# Designing a minibinder for a bAvd-like domain

The surface covered by this 65-residue minibinder is a largely helical face of a bAvd-like domain-containing protein from the Patescibacteria group, where nonpolar side chains lie among charged ones. All structures and outcomes here are computed by a model, not measured.

Target sequence: MEKEKPNKDSFQETPIIYHLSMLYENARQAIRSFPKHERYSLGEKIERLILESIELAVSANIATKYERENYLIRLGAKIDVLKIIFRLALGAKFIEFSKYLGTEKQLLELGKMTGGWLRFCRAHS

Starting binder: MSELEKKLLELIRNGASEEEFQEFAENDAKDNSELQALVSIIYRFKEEGYDTEEGTKKFLEEEEQ

A model of the two together, with the target as the first chain:
């Protein structure tokens, strides 16, 4: 039986998964202020993107180094889409600025962590 | 609330220019990437007419754990 233990050449990924989990909780609170119809459309999309991002982060963690870069590129793309969607939510006044500021800061941090992990993978491939 | 966070709020309250925000980010918050990110977000939305002072104050107070 082979366990896919953490690859010691890989970036420490635990902060990314932790921060995605925190983003999920904060996003759900922000979505509660959405108009009811928007919770089932834009809100549901936000939640799904975050859960998919968690899946990608987990996959990148256990991946071989050939596969890891692709997972990280996809994760970065979903983080970028989330930034756009939250900006749209703010402009439509679905959330107030204080909630937007919190989620945007989290997304910038996640982008930095994902980019750092991607650079590490490329430098050690 | 840290002294740097208080200074950021004063800049917002006083209607600081883009240059003043950039000077804060580059000098006072030189080693603080979180405040640098907040400055970039806050200034952009201040120019779009959002009430950034109350929202930023609320965010910073909630960050104190």
């Amino acid at each position: 039986m082979e366990k896919e233990k953490p690859n010691k050449d890989s970036f420490q990924e635990t902060p990314i998964i932790y921060h995605l989990s925190m983003l999920y909780e904060n996003a759900r609170q922000a979505i509660r202020s959405f108009p009811k119809h928007e919770r089932y459309s834009l809100g549901e999309k936000i939640e799904r993107l975050i859960l998919e991002s968690i899946e990608l982060a987990v996959s990148a963690n256990i991946a071989t180094k050939y596969e890891r870069e692709n997972y990280l590129i996809r994760l970065g793309a979903k983080i970028d889409v989330l930034k756009i969607i939250f900006r749209l939510a703010l402009g439509a006044k679905f959330i107030e600025f204080s909630k937007y500021l919190g989620t945007e800061k989290q997304l910038l941090e996640l982008g930095k962590m994902t980019g750092g992990w991607l650079r590490f993978c490329r430098a050690h491939s | 609330m840290s002294e740097l966070e208080k200074k950021l709020l004063e800049l917002i309250r006083n209607g600081a220019s883009e240059e003043e925000f950039q000077e804060f980010a580059e000098n006072d918050a030189k080693d603080n990437s979180e405040l640098q990110a907040l400055v970039s977000i806050i200034y952009r939305f201040k120019e779009e007419g959002y009430d950034t002072e109350e929202g930023t104050k609320k965010f910073l107070e909630e960050e104190e754990q």

Each variant is compared with the parent sequence, the best design up to that point. Substitutions are always in the binder, and residues numbered above 65 belong to the target.

## 1. R44M

What happens when R44, in binder helix 3, becomes methionine? The starting design has no dependable placement on the target, so the arginine has no known partners. By the model, the variant is less likely to bind and is dropped. It cannot be placed reliably either, so contacts offer no explanation.

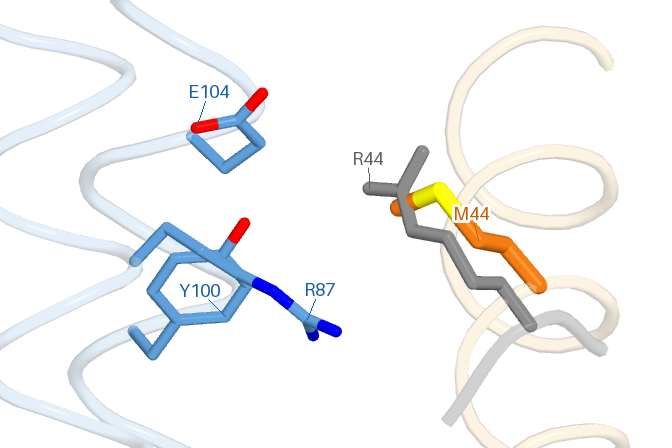
R44M near target R87, Y100 and E104, with the old side chain gray, the new one orange and target residues blue. Each close-up shows one of several predicted models, with close polar atoms joined by dashes; the text goes by what most predictions agree on, which may be fewer bonds.

## 2. K58E

What does reversing the charge of K58 do? This helix 4 lysine likewise has no established contacts. The model finds the variant far more likely to bind, and it becomes the parent sequence. The binder now has a defined position, with E58 lying against target S98 and hydrogen bonding to it. A carboxylate is a good acceptor for a serine hydroxyl, which may help fix the helix in place.

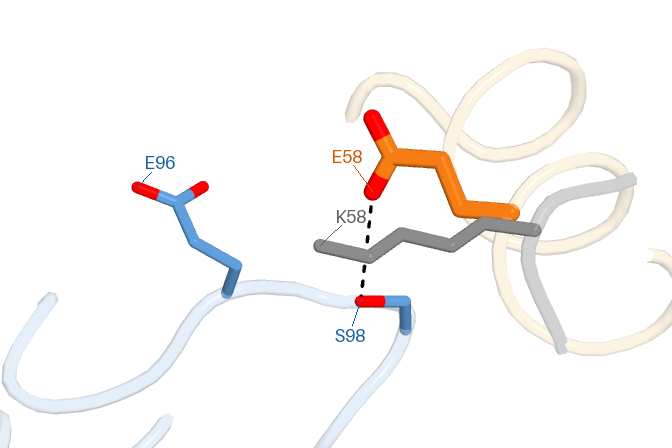
K58E with target E96 and S98.

## 3. E58R

How does arginine compare with E58, which touches and hydrogen bonds to target S98? Binding becomes far less likely in the model, so glutamate stays. The defined arrangement disappears. Lysine and arginine both fare poorly here, suggesting that the site prefers a hydrogen bond acceptor to a long, positive side chain.

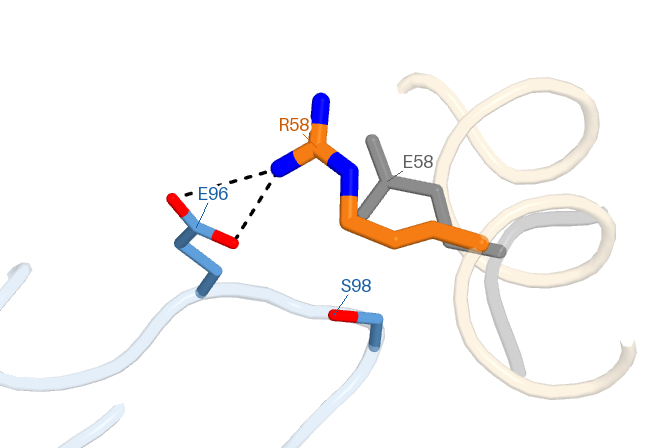
E58R with target E96 and S98.

## 4. Y50I and D51Y

What follows from changing two binder loop residues together? Y50 hydrogen bonds to target R87 and rests on L90, while D51 only grazes F97. This variant is far less likely to bind, by the model, and is discarded. It has no reliable docking position. Losing the ring at 50 or adding one at 51 could be responsible.

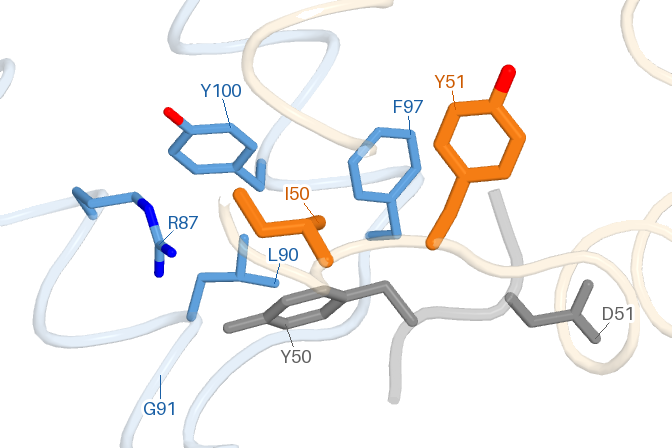
Y50I and D51Y, laid onto the earlier design's pose, with target R87, L90, G91, F97 and Y100.

## 5. Y50E

Can glutamate take over from Y50 beside target R87 and L90? The model rates binding far less likely, and tyrosine is kept. No convincing complex emerges. Glutamate could in principle pair with R87, but it lacks the broad ring that probably suits the nonpolar L90.

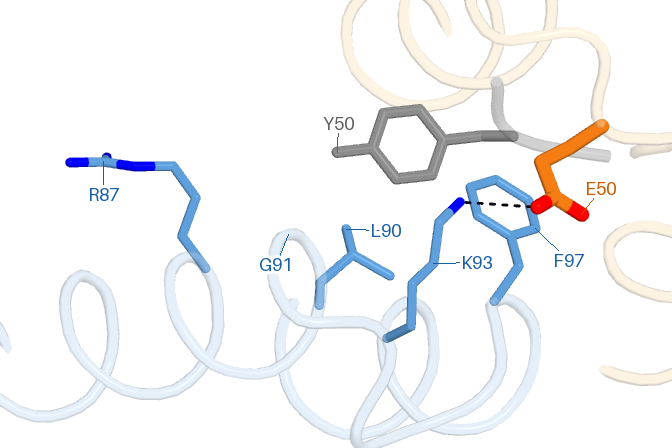
Y50E with target R87, L90, G91, K93 and F97.

## 6. I42V

What is the effect of removing one carbon from I42, a helix 3 residue touching target L101? The variant is more likely to bind, by the model, and is carried forward. V42 meets both F97 and L101, although binder R44 loses its salt bridge to target E104. The smaller side chain may let the helix settle closer to this hydrophobic pair.

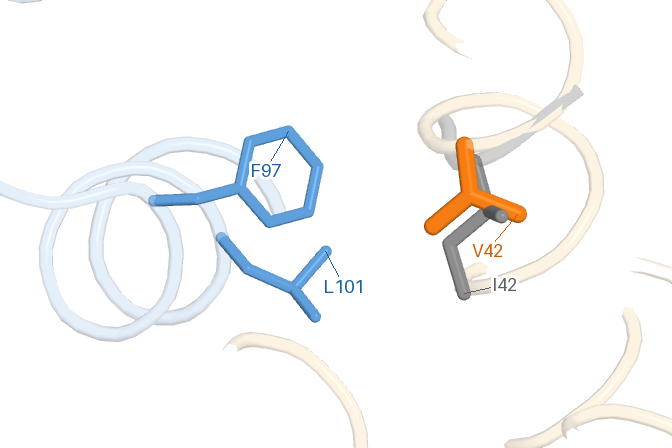
I42V with target F97 and L101.

## 7. I41M

How does methionine fare in place of I41, which lies on helix 3 against target L101, E104 and K105? Predicted binding is far less likely, so the parent sequence stands. The model can no longer place the binder with confidence. Methionine is also hydrophobic, so isoleucine's compact, branched shape probably matters.

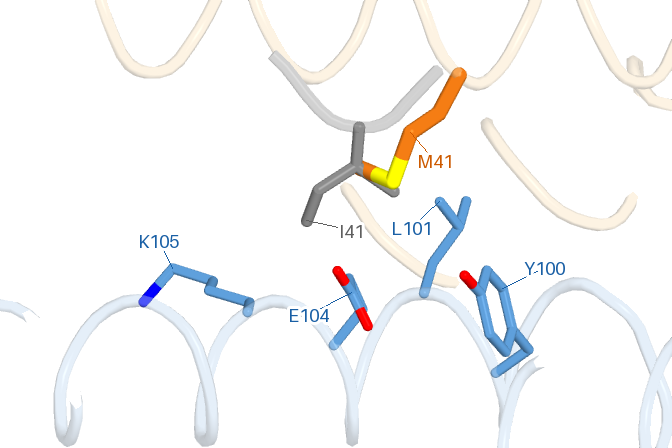
I41M with target Y100, L101, E104 and K105.

## 8. I41Q, T52I and E63G

What do these substitutions do together? I41 contacts target L101, E104 and K105. In helix 4, T52 touches F97 and E63 has no steady partner. The model judges the combination far less likely to bind, and it is set aside. Its placement is uncertain. A polar residue at 41, extra bulk at 52 and a helix-weakening glycine are all plausible causes.

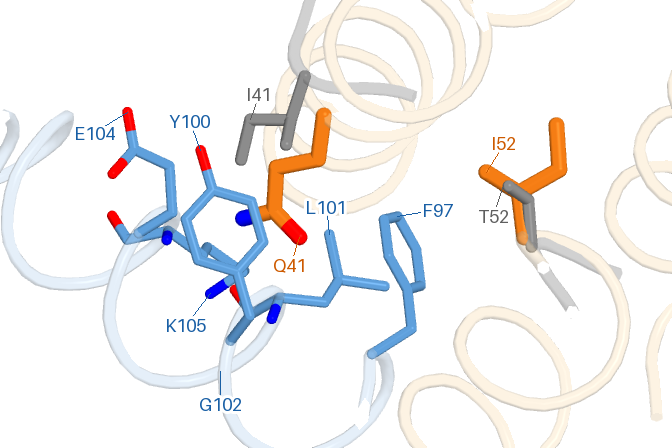
I41Q and T52I, laid onto the earlier design's pose, with target F97, Y100, L101, G102, E104 and K105.

## 9. Y50R

What if arginine replaces Y50, the loop's contact with target R87 and L90? By the model, this variant is far less likely to bind, and Y50 remains. Again no dependable complex forms. Repulsion from R87 may contribute, but glutamate also fares badly, so the missing aromatic ring is the likelier common cause.

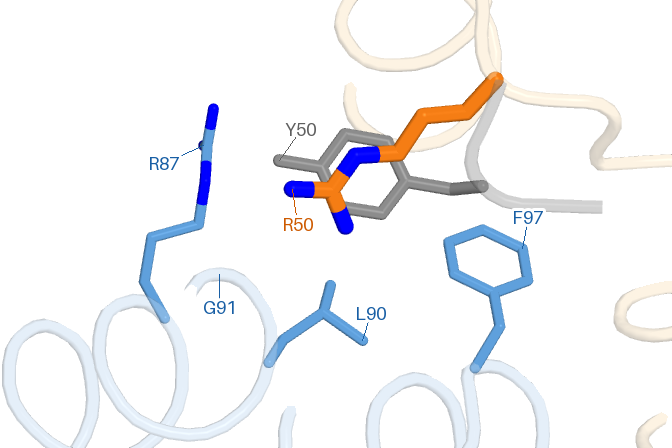
Y50R with target R87, L90, G91 and F97.

## 10. L38I

Does it matter where the side chain branches at L38, a helix 3 neighbor of target L101? The model considers the isoleucine variant more likely to bind, making it the parent sequence. I38 still touches L101, and binder E34 now reaches target K105. E58 rests against S98 but loses its hydrogen bond, so that bond seems dispensable. A small shift in fit may explain the gain.

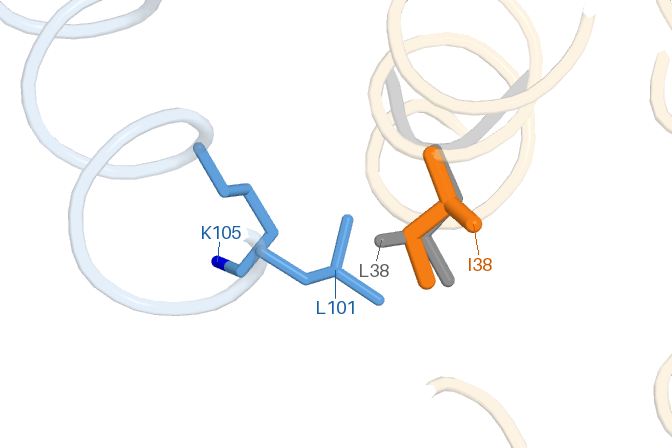
L38I with target L101 and K105.

## 11. A37I and F45A

What comes of enlarging one helix 3 residue while shrinking another? A37 just brushes target K105 and L108, whereas F45 spreads over R87, L90, F97 and Y100. The pair makes binding more likely in the model, and both are retained.

I37 now sits firmly against K105 and L108, and A45 touches only F97. Binder I38 gains contact with K105 and V42 with L101, while Y50 reaches G91 and gives up its hydrogen bond to R87. Redistributing the bulk may seat the helix better, but this variant cannot apportion the credit.

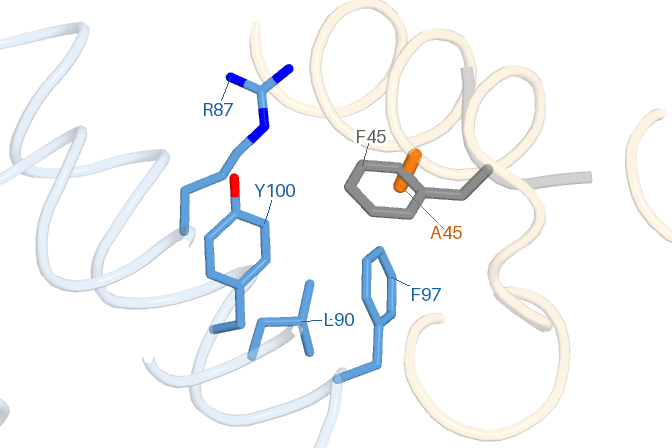
F45A with target R87, L90, F97 and Y100.

## 12. I41H

How does histidine suit the site of I41, which now touches target Y100, L101, E104, K105 and L108? Modelled binding is far less likely, and isoleucine stays.

H41 meets F97, Y100, L101 and E104, leaving K105 and L108. Binder E34 and I38 lose K105, and V42 loses L101. New contacts do not compensate: I37 touches target E104, and hydrogen bonds join binder E48 to K93 and Y50 to L90, both involving backbone atoms. Like methionine, the flat, polar ring apparently cannot reproduce isoleucine's fit.

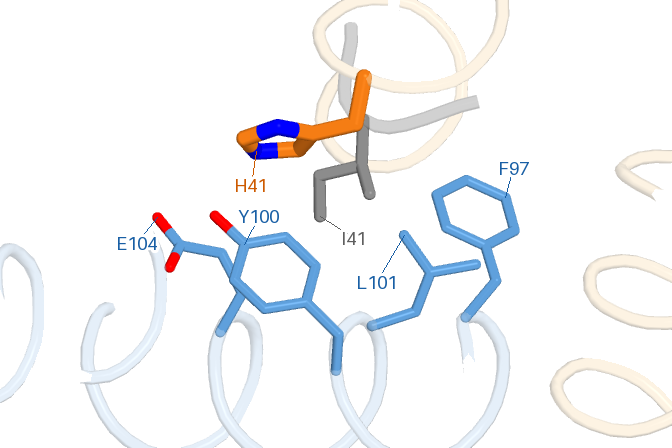
I41H, with the old binder laid onto the new pose, beside target F97, Y100, L101 and E104.

## 13. I37A

What happens if I37, lying against target K105 and L108, returns to alanine while A45 stays? The variant is less likely to bind, by the model, so I37 is kept. Alanine hardly reaches either residue, and binder E34 loses contact with K105. This isolates a contribution from I37, probably through covering the leucine and the lysine's hydrocarbon stem.

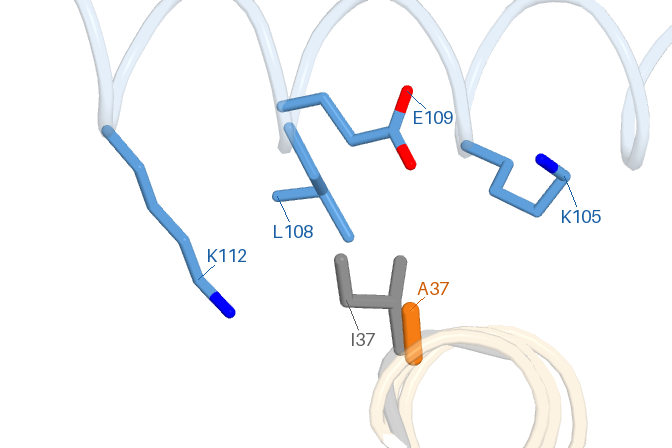
I37A with target K105, L108, E109 and K112.

## 14. V42M

How does a longer side chain compare with V42, which contacts target F97 and L101? The model finds binding far less likely, and valine remains. M42 loses L101 and only skims F97. Binder Y50 regains its hydrogen bond to R87, and R44 moves away from that like charge, but neither change rescues the variant. Valine outperforms both isoleucine and methionine, suggesting that space here is tight.

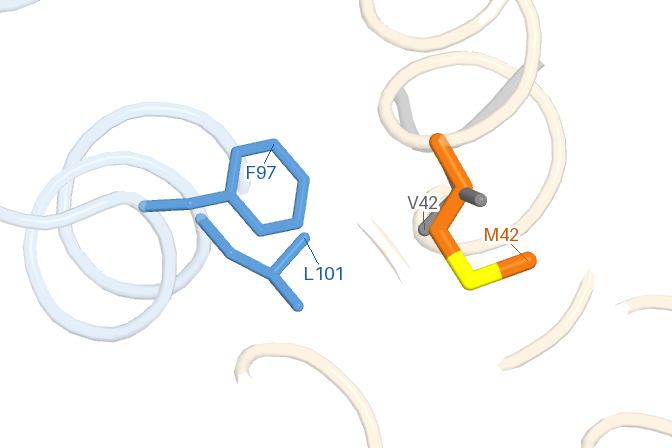
V42M with target F97 and L101.

## 15. E5S, E34S and E47K

What results from replacing these binder glutamates? E34, in helix 3, touches target K105 and forms a salt bridge with it, but also lies near the negative E109. E5 in helix 1 and E47 in helix 3 have no lasting target contacts. By the model, the variant is more likely to bind, and it becomes the parent sequence.

S34 hydrogen bonds to K105, while S5 and K47 still lack steady partners. Serine may keep a polar link without repelling E109, though the other substitutions and the shift in overall charge could also contribute.

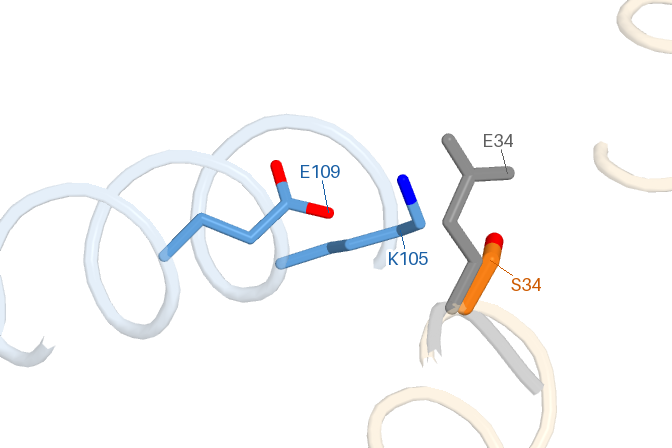
E34S with target K105 and E109.

## 16. I37V and F59L

What does trimming two hydrophobic residues do? I37 touches target K105, L108 and E109, and F59 in helix 4 covers L101, G102 and K105. The variant comes out less likely to bind in the model, and neither substitution is kept. V37 no longer reaches E109, and L59 loses K105. Reduced coverage is a plausible reason, though the two effects cannot be separated.

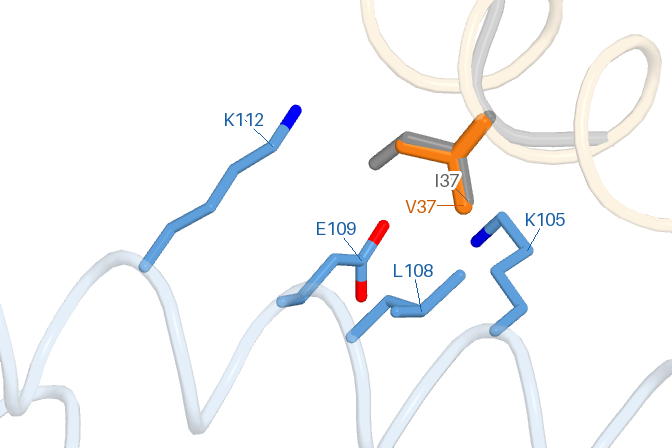
I37V with target K105, L108, E109 and K112.

## 17. T52L

What if T52, resting against target F97, becomes leucine? The model makes this variant far less likely to bind, so threonine stays. L52 still touches F97, but binder V42 loses L101. The larger side chain may prop the surfaces apart, which would also fit the earlier variant containing T52I.

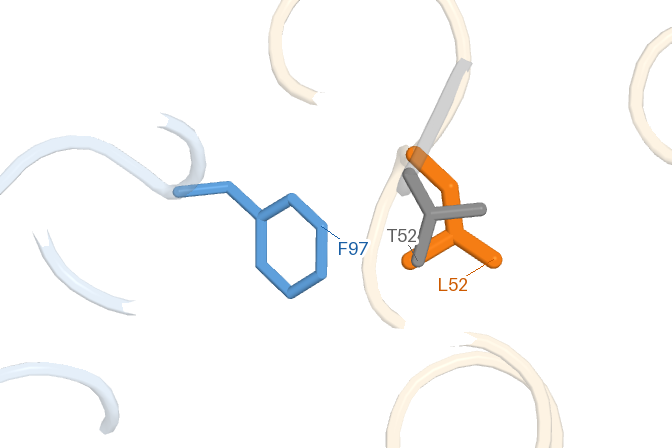
T52L with target F97.

## 18. G55K

What does adding a side chain at G55 do? This helix 4 glycine makes only glancing contact with target F97 and S98. Binding is far less likely, by the model, and glycine is retained. K55 touches E96, F97 and S98, and binder I41 gains Y100, but V42 again loses L101. Lysine probably acts as a wedge where the helix needs to approach closely.

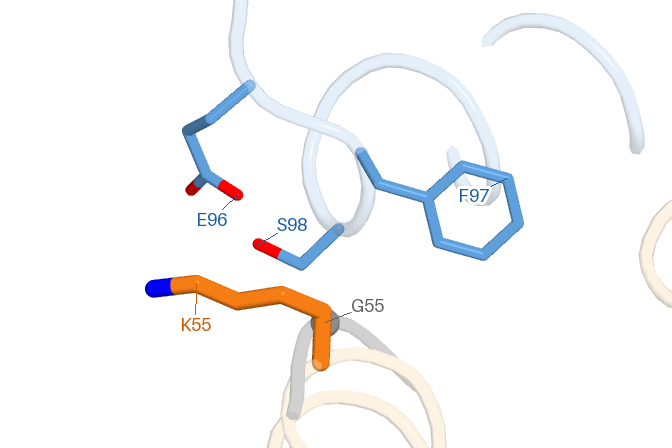
G55K with target E96, F97 and S98.

## What this target wants from a binder

The best design is variant 15, carrying E5S, E34S, A37I, L38I, I42V, F45A, E47K and K58E. By the model, it is far more likely to bind than the starting design and has a confidently predicted interface.

Final binder: MSELSKKLLELIRNGASEEEFQEFAENDAKDNSSLQIIVSIVYRAKKEGYDTEEGTKEFLEEEEQ

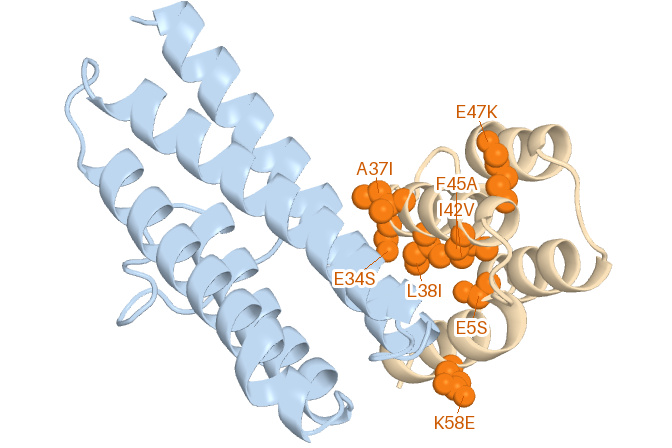
The whole final complex, with the target pale blue, the binder pale orange and side chains that differ from the start as orange spheres.

The predictions favor a close hydrophobic fit around target F97, L101, K105 and L108. Binder helix 3 supplies branched side chains: isoleucine at 37, 38 and 41, and the smaller valine at 42. A45 and T52 touch F97, while T56 and F59 help cover L101. Position 50 favors aromatic tyrosine against L90 and G91.

Polar contacts complete the modelled interface. Glutamate at 58 is favored beside target S98 despite the nearby E96, binder S34 hydrogen bonds to K105, and binder R44 forms a salt bridge with E104 despite lying close to R87.

The predictions argue against lysine or arginine at 58, charged replacements for Y50, methionine or histidine at 41, alanine at 37, and added bulk at 42, 52 or 55. They favor preserving the fit of V42 against target L101 over gaining contacts elsewhere at its expense.